A minibinder against a bacterial DinB family protein

The starting design is a 94-residue helical minibinder that lies against its target, a bacterial DinB family protein, mainly through its third helix. All structures and binding effects described here come from computation, and none has been measured at the bench.

Target sequence: MESMFKDRFYYTHKANQLVLTAMLAHRDALPDKAFGLFNHIVNAHQIWNSRINPVQQPFGVWARRELDGESQKDRDNYAFTITLLETMDLESSVSYTNSSGKAFENQIADILFHIVNHSTYHRGQIATLFRESGLQPVATDYIMLKRGN

Starting binder sequence: SNADRAKVQELFAELIRLVRQPKPDYAKIIEVIEQILDIIAKDKEGAYISILQQLMVVIQQVLKKESLSEEHRKKIEALYKRAKELLNREIALQ

This is the structural model for those sequences.
Amino acid sequence: MESMFKDRFYYTHKANQLVLTAMLAHRDALPDKAFGLFNHIVNAHQIWNSRINPVQQPFGVWARRELDGESQKDRDNYAFTITLLETMDLESSVSYTNSSGKAFENQIADILFHIVNHSTYHRGQIATLFRESGLQPVATDYIMLKRGN
Amino acid sequence: SNADRAKVQELFAELIRLVRQPKPDYAKIIEVIEQILDIIAKDKEGAYISILQQLMVVIQQVLKKESLSEEHRKKIEALYKRAKELLNREIALQ
């Protein structure tokens, strides 16, 4: 289980960095929505990492949404997840509350899959926005990146 | 400094290896955590926020281990508090 998730999060991290690099290269041609979706990917990953292991304070959430800052936030998310994978029982459950105050409990492995799946979903939306803007989106299919090309 | 950052990365990798042993050497774990925190304590740039957050995860997992003696638990709890204080300082440096 650990090695499978390490592979999936390495893919997710590489795909995020590739998409961000392409977005920066085409900043003036892409709609604001594309950048908002990328911010959402990175914010959601940080939130889910915290739900698995709440490092109570301090959480620096005040950063400006600069694109250069998003690259570092993605790297920090990735590093934190690798530490979770290496130290926690991935079949155990965690309890958390959402922004509405509702309580939930989920297996850590299900949360980890959700992070991978959620980021892939929103990268697909960004790829659509690239095409609608007359741009060729970056190829981030899992199996293509896995082959190392 | 780049040398300090590289040393912290090396020590953190060693910490993970030690924590994953079936019979952890808690005295060595404590020593490695202290070395990491001693390097970070000298930082003036706010360079270690992410690694401190990760270190706090590792310490929390060590505190959950059933083989942990009360003597070692007290030392590791003190290291957690020190890590938290350093994290707050690192954030303020940014």
């Amino acid at each position: 289980m650990e090695s499978m998730f390490k592979d999936r999060f390495y893919y997710t991290h590489k795909a995020n960095q590739l998409v961000l690099t392409a977005m920066l290269a085409h900043r003036d041609a892409l709609p604001d929505k594309a950048f908002g979706l990328f911010n959402h990917i990175v914010n959601a990953h940080q939130i889910w990492n915290s739900r698995i292991n709440p490092v109570q304070q301090p959480f620096g959430v005040w950063a400006r949404r600069e694109l250069d800052g998003e690259s570092q936030k993605d790297r920090d998310n990735y590093a934190f997840t690798i530490t979770l994978l290496e130290t926690m029982d991935l079949e155990s459950s965690v309890s958390y509350t959402n922004s509405s105050g509702k309580a939930f409990e989920n297996q850590i492995a299900d949360i980890l899959f959700h992070i991978v799946n959620h980021s892939t979903y929103h990268r697909g939306q960004i790829a659509t926005l690239f095409r609608e803007s007359g741009l060729q989106p970056v190829a981030t299919d899992y199996i293509m990146l896995k082959r190392g090309n | 400094s780049n040398a300090d950052r590289a040393k912290v990365q090396e020590l953190f990798a060693e910490l993970i290896r030690l924590v994953r042993q079936p019979k952890p050497d808690y005295a060595k774990i404590i020593e490695v955590i202290e070395q990491i925190l001693d390097i970070i304590a000298k930082d003036k740039e706010g360079a270690y926020i992410s690694i401190l957050q990760q270190l706090m995860v590792v310490i929390q997992q060590v505190l959950k281990k059933e083989s942990l003696s009360e003597e070692h638990r007290k030392k590791i709890e003190a290291l957690y508090k020190r890590a938290k204080e350093l994290l707050n300082r690192e954030i303020a440096l940014q």

Along binder helix 3, Ser50 rests on target Asp76, Gln53 on Phe80, and Gln54 on Ala79, Phe80 and Thr83, with a hydrogen bond to Thr83. Binder Val57 sits among target Asn53, Phe80, Thr83 and Leu84, while Gln61 meets Thr87 and Met88. Binder Met56 and Gln60 face a target loop, touching Val55 and hydrogen-bonding to Asn53, respectively. From binder helix 1, Ile16 and Arg20 lean on target Glu86, and Arg20 pairs with Glu2 near the positive Lys6.

Each trial places substitutions in the binder's template, the best design up to that point.

Trial 1. Gln54Arg/Gln61Glu outperforms the starting design in silico. Arg54 keeps the glutamine's packing on target Ala79, Phe80 and Thr83 and its hydrogen bond to Thr83, and adds a bond to the Ala79 backbone. Glu61 lies against target Thr87 and Met88 as before. Arginine's reach and multiple donors may explain the gain, but the two substitutions are not separated. Both enter the template.

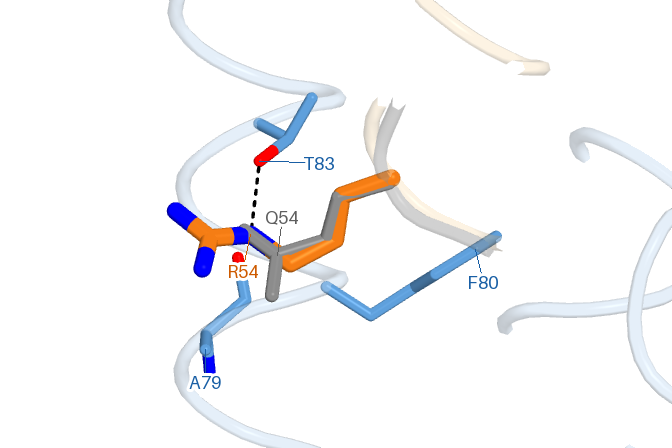
Gln54Arg beside target Ala79, Phe80 and Thr83, with the old side chain gray, the new one orange and target residues blue. Throughout, dashed lines are the polar contacts of just the one model drawn; the text follows the consensus of the predictions, so the two can differ.

Trial 2. Val57Phe/Gln60Leu sends computed binding sharply down. In the template, Val57 nestles among target Asn53, Val55, Phe80, Thr83 and Leu84, and Gln60 hydrogen-bonds to Asn53. The variant cannot be placed reliably on the target. A phenyl ring may crowd the site, and leucine cannot make the bond, but neither can be singled out here. The template stays.

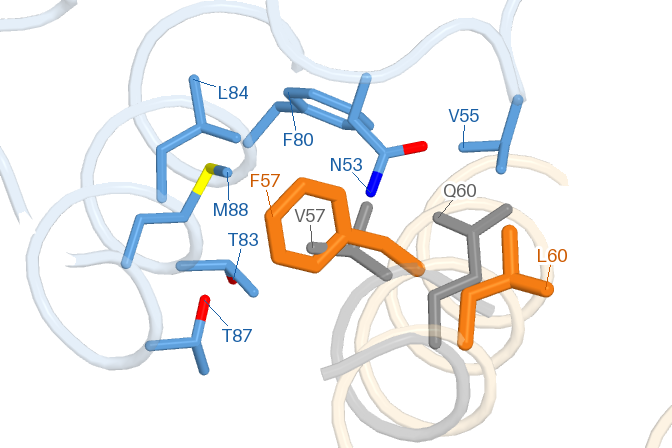
Val57Phe/Gln60Leu with target Asn53, Val55, Phe80, Thr83, Leu84, Thr87 and Met88.

Trial 3. Met56Gln/Glu66Pro leaves computed binding about level and is not kept. Methionine's packing on target Val55 dwindles to a graze with glutamine, suggesting that this contact contributes little. Binder position 66 is in a loop and makes no lasting target contact as either residue.

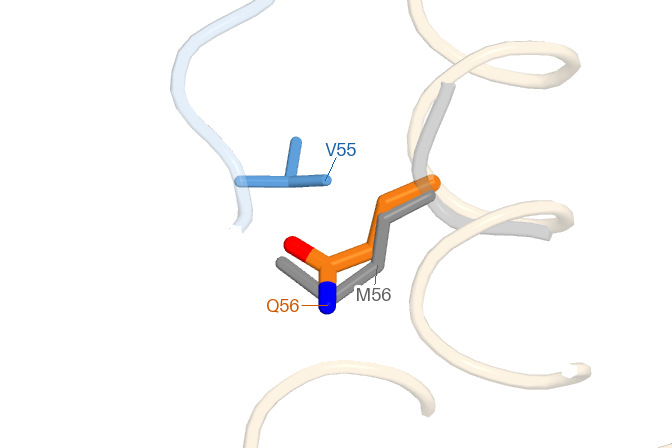
Met56Gln next to target Val55.

Trial 4. Arg20Lys is predicted to bind about as well as the template, which is retained. Lysine preserves both the salt bridge to target Glu2 and the proximity to Lys6, so either positive side chain seems to serve. Elsewhere, binder Gln53 loses a hydrogen bond that it makes to target Gln56 in the template.

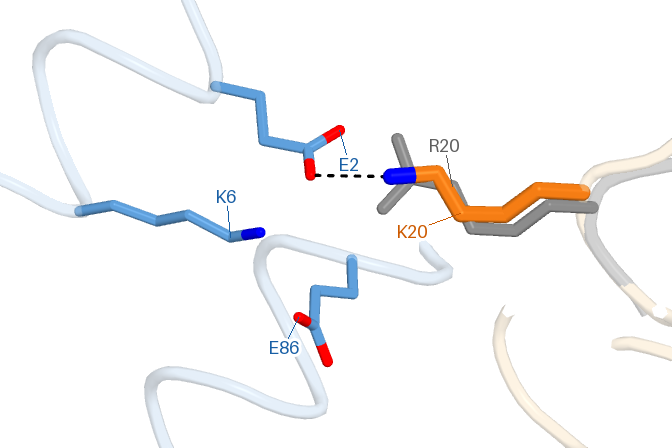
Arg20Lys with target Glu2, Lys6 and Glu86.

Trial 5. Gln60Leu, now alone, underperforms heavily in silico and is dropped. The hydrogen bond to target Asn53 disappears, and the binder adopts a different pose in which Leu60 only brushes Thr83 and Thr87. The glutamine amide may help fix the binder against the target loop. This substitution could account for trial 2 by itself, leaving the effect of Phe57 unresolved.

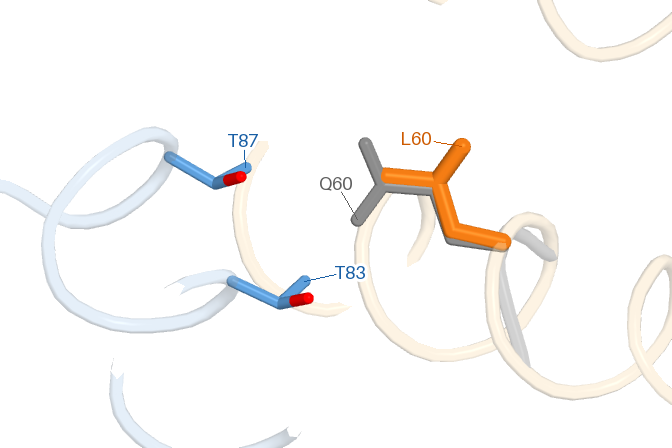
Gln60Leu near target Thr83 and Thr87, with the old binder laid onto the new pose.

Trial 6. With Val57Ala, computed binding hardly moves, and the template keeps valine. Of the valine's partners, alanine reaches only target Phe80, and binder Arg54 also loses its hydrogen bonds to Ala79 and Thr83. A small nonpolar residue appears acceptable here, although the contacts do not explain why these losses cost so little.

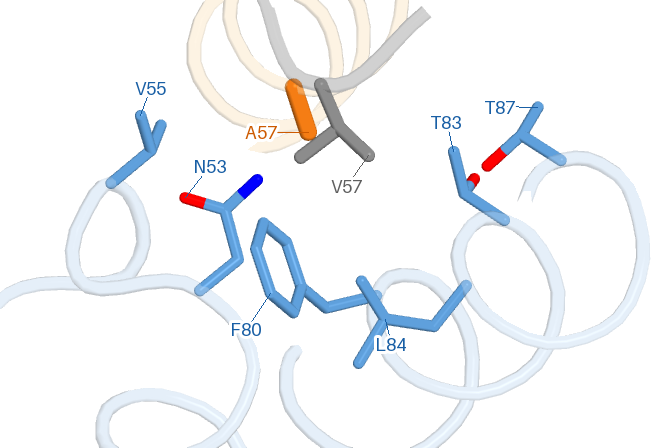
Val57Ala among target Asn53, Val55, Phe80, Thr83, Leu84 and Thr87.

Trial 7. Arg54Lys is predicted to bind much worse and is set aside. Lysine still lies across target Ala79, Phe80 and Thr83, but makes neither of the arginine's hydrogen bonds. Positive charge alone is apparently insufficient. The broad guanidinium group may fit better than a single amine, though trial 6 cautions against attributing everything to those bonds.

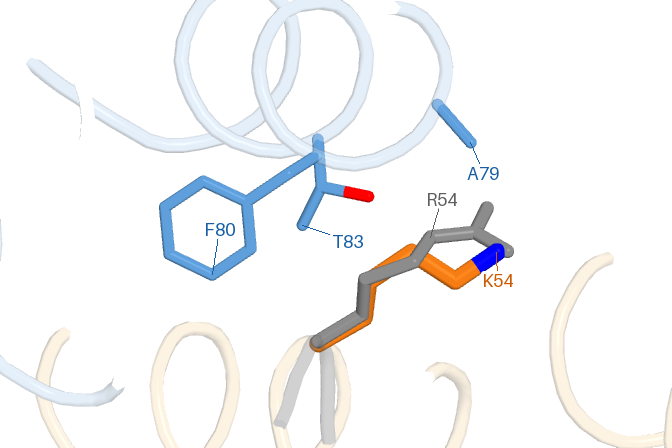
Arg54Lys against target Ala79, Phe80 and Thr83.

Trial 8. Computed binding falls steeply with Arg54Leu/Val58Ile, so neither is carried forward. Leu54 keeps target Ala79 and Phe80 but loses Thr83 and both hydrogen bonds. Also on helix 3, Ile58 settles against Thr83, where valine only skimmed Thr83 and Thr87. Losing arginine is the likelier cause given trial 7, but the isoleucine's effect is not isolated.

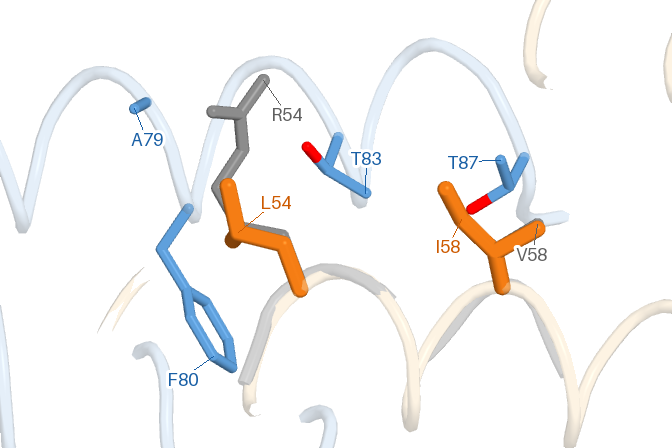
Arg54Leu/Val58Ile with target Ala79, Phe80, Thr83 and Thr87.

Trial 9. Lys64His underperforms the template by a wide margin in silico and is discarded. Lys64, on binder helix 3, has no persistent target contact, yet the histidine variant yields no dependable binding pose. The contacts offer no explanation.

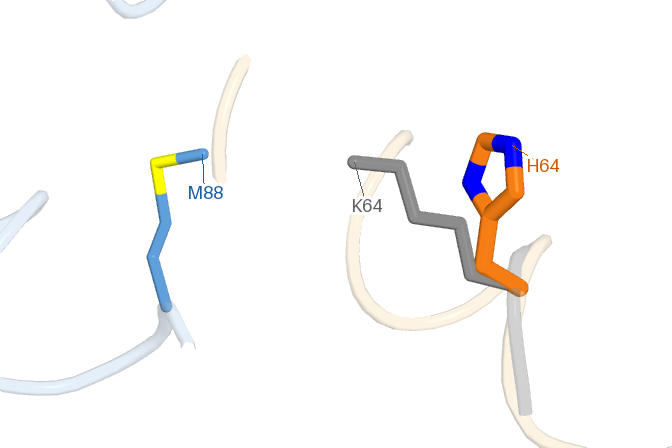
Lys64His near target Met88, with the variant laid onto the earlier design's pose.

Trial 10. For Ile16Gln, computed binding goes down markedly, and isoleucine stays. Ile16 rests against target Glu86, whereas the glutamine variant's placement is uncertain. Even a charged partner has methylene groups to pack against, and a branched nonpolar residue may suit that surface or help hold binder helix 1 in position.

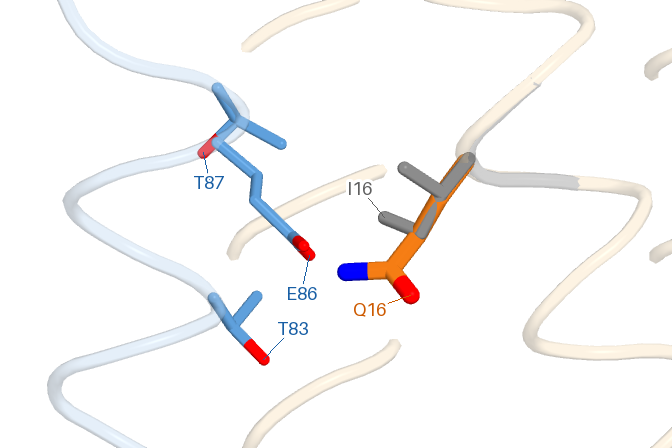
Ile16Gln with target Thr83, Glu86 and Thr87, the variant laid onto the earlier design's pose.

Trial 11. Arg54Phe is predicted to bind far worse and is not adopted. The ring covers target Ala79 and Phe80, but Thr83 contact and both hydrogen bonds are gone. Binder Ser50 gains a hydrogen bond to target Asp76, while Met56 leaves Val55. As with leucine, nonpolar packing seems a poor replacement for arginine's combination of length and polar tip.

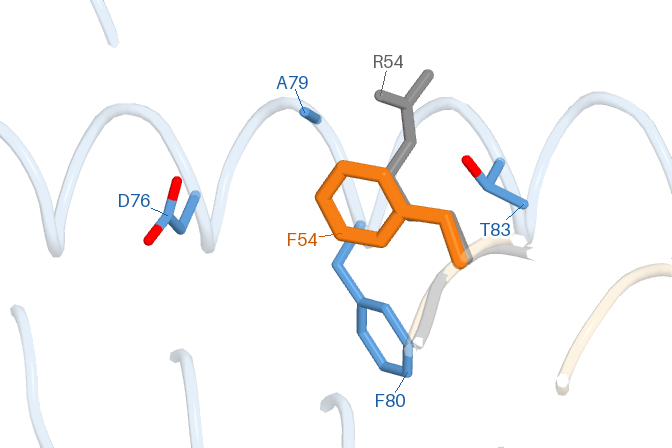
Arg54Phe with target Asp76, Ala79, Phe80 and Thr83.

Trial 12. Gln53Tyr raises computed binding and joins Arg54 and Glu61 in the template. Tyrosine contacts the same target residues as the glutamine, Val55, Gln56 and Phe80, while giving up the hydrogen bond to Gln56. Binder Ser50 gains one to target Asp76. The aromatic ring plausibly covers the nonpolar Val55 and Phe80 more fully than an amide can.

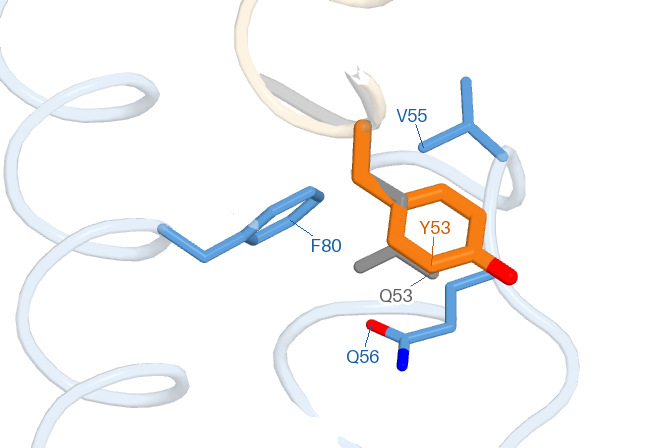
Gln53Tyr against target Val55, Gln56 and Phe80.

Trial 13. Phe12Trp performs on a par with the new template in silico and is left out. On binder helix 1, the larger indole turns a glancing contact with target Thr83 into proper packing, while Ser50 loses its hydrogen bond to Asp76. The two effects may cancel, or both may be minor.

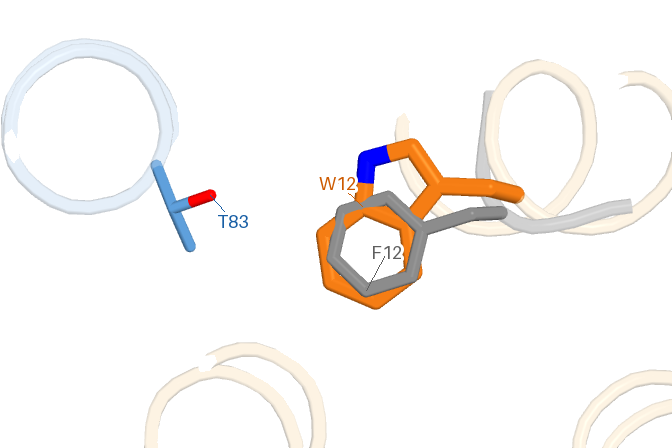
Phe12Trp beside target Thr83.

Trial 14. Ile16Gln/Ser50Trp brings a large drop in computed binding, and the template is unchanged. Ile16 had touched target Glu86 and Ser50 had hydrogen-bonded to Asp76, but the variant has no trustworthy pose. Since Ile16Gln alone had a similar effect in trial 10, little can be concluded about tryptophan at position 50.

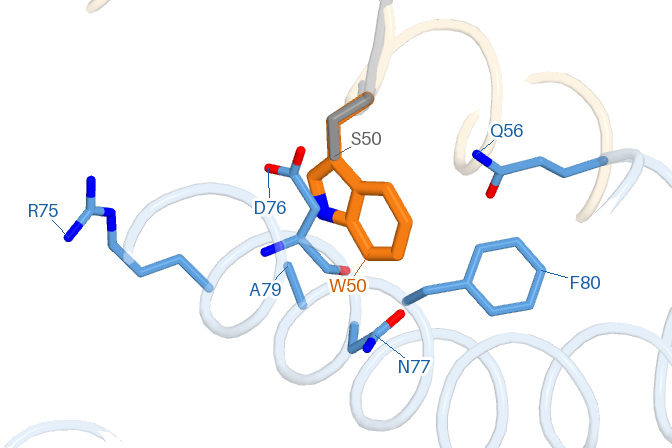
Ser50Trp with target Gln56, Arg75, Asp76, Asn77, Ala79 and Phe80, the variant laid onto the earlier design's pose.

Trial 15. Val57Gln is predicted to bind considerably worse and is rejected. Valine sits against target Asn53, Val55, Phe80 and Thr83 in this template, and no convincing pose emerges with glutamine. Because alanine was tolerated in the earlier template, the likely trouble is forcing a longer, polar group into a largely nonpolar site.

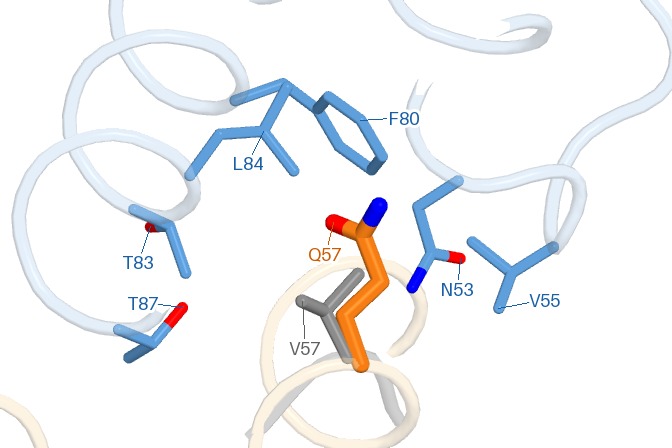
Val57Gln with target Asn53, Val55, Phe80, Thr83, Leu84 and Thr87, the variant laid onto the earlier design's pose.

Trial 16. Ser50His makes no appreciable difference to computed binding, so serine remains. Histidine both touches and hydrogen-bonds to target Asp76, as serine does, suggesting room for donors of different sizes. Binder Arg20 also gains a hydrogen bond to the target Glu86 backbone, with no evident benefit.

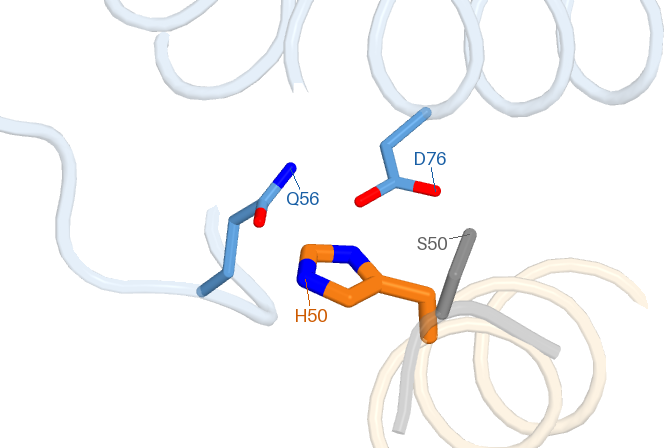
Ser50His with target Gln56 and Asp76.

Trial 17. Arg20Lys/Met56Gln roughly matches the template in silico and is not taken up. Lys20 remains paired with target Glu2 and close to Lys6, but lacks the arginine's packing on Glu86. Binder Gln56 keeps contact with target Val55, while Val57 trades Val55 for Leu84. As in trials 3 and 4, both positions appear accommodating.

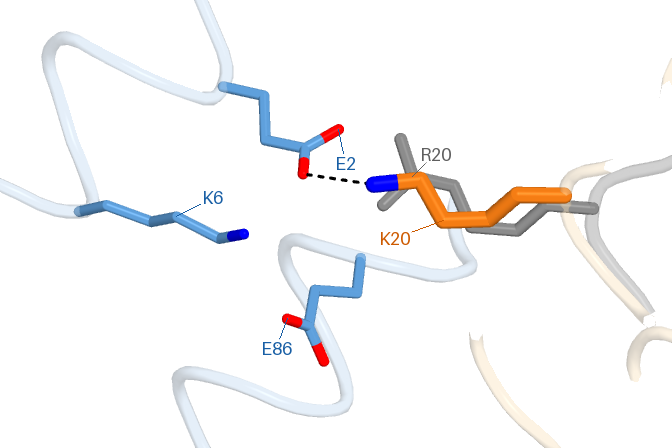
Arg20Lys with target Glu2, Lys6 and Glu86.

Trial 18. Gln60Tyr lowers computed binding, and glutamine is retained. Tyrosine only skirts target Asn53 and Pro54 and loses the hydrogen bond to Asn53, which binder Glu61 picks up instead. That replacement may explain why the predicted penalty is smaller than with leucine.

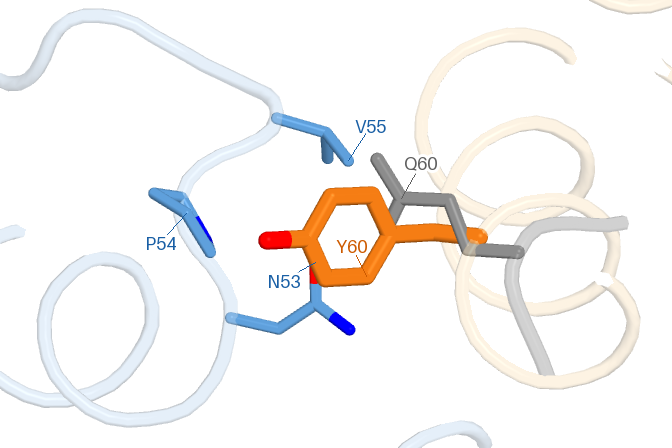
Gln60Tyr near target Asn53, Pro54 and Val55.

The best design overall is the template from trial 12, carrying Gln53Tyr/Gln54Arg/Gln61Glu. It is predicted to bind far better than the starting design, with a confidently modelled interface.

Final binder sequence: SNADRAKVQELFAELIRLVRQPKPDYAKIIEVIEQILDIIAKDKEGAYISILYRLMVVIQEVLKKESLSEEHRKKIEALYKRAKELLNREIALQ

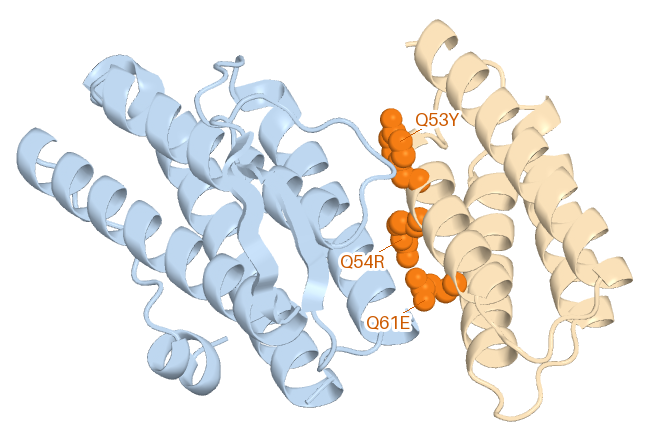
The whole final complex, with the target pale blue, the binder pale orange and side chains that differ from the start as orange spheres.

The predictions favor a binder whose helix 3 covers the target surface around Phe80 and Thr83. They prefer tyrosine at binder position 53, over target Val55 and Phe80, and arginine at 54, reaching Thr83 and the Ala79 backbone. Position 57 suits a small nonpolar side chain, and 60 a glutamine that hydrogen-bonds to target Asn53. Glutamate at 61 fits beside target Thr87 and Met88, though its own contribution is unknown. On helix 1, Ile16 against target Glu86 is worth preserving.

There is more latitude at binder position 20, where arginine or lysine pairs with target Glu2, at 50, where serine or histidine bonds to Asp76, and at 56 and 12. The predictions argue against lysine or nonpolar residues at 54, glutamine at 16 or 57, leucine or tyrosine at 60 and, for reasons the contacts do not reveal, histidine at 64.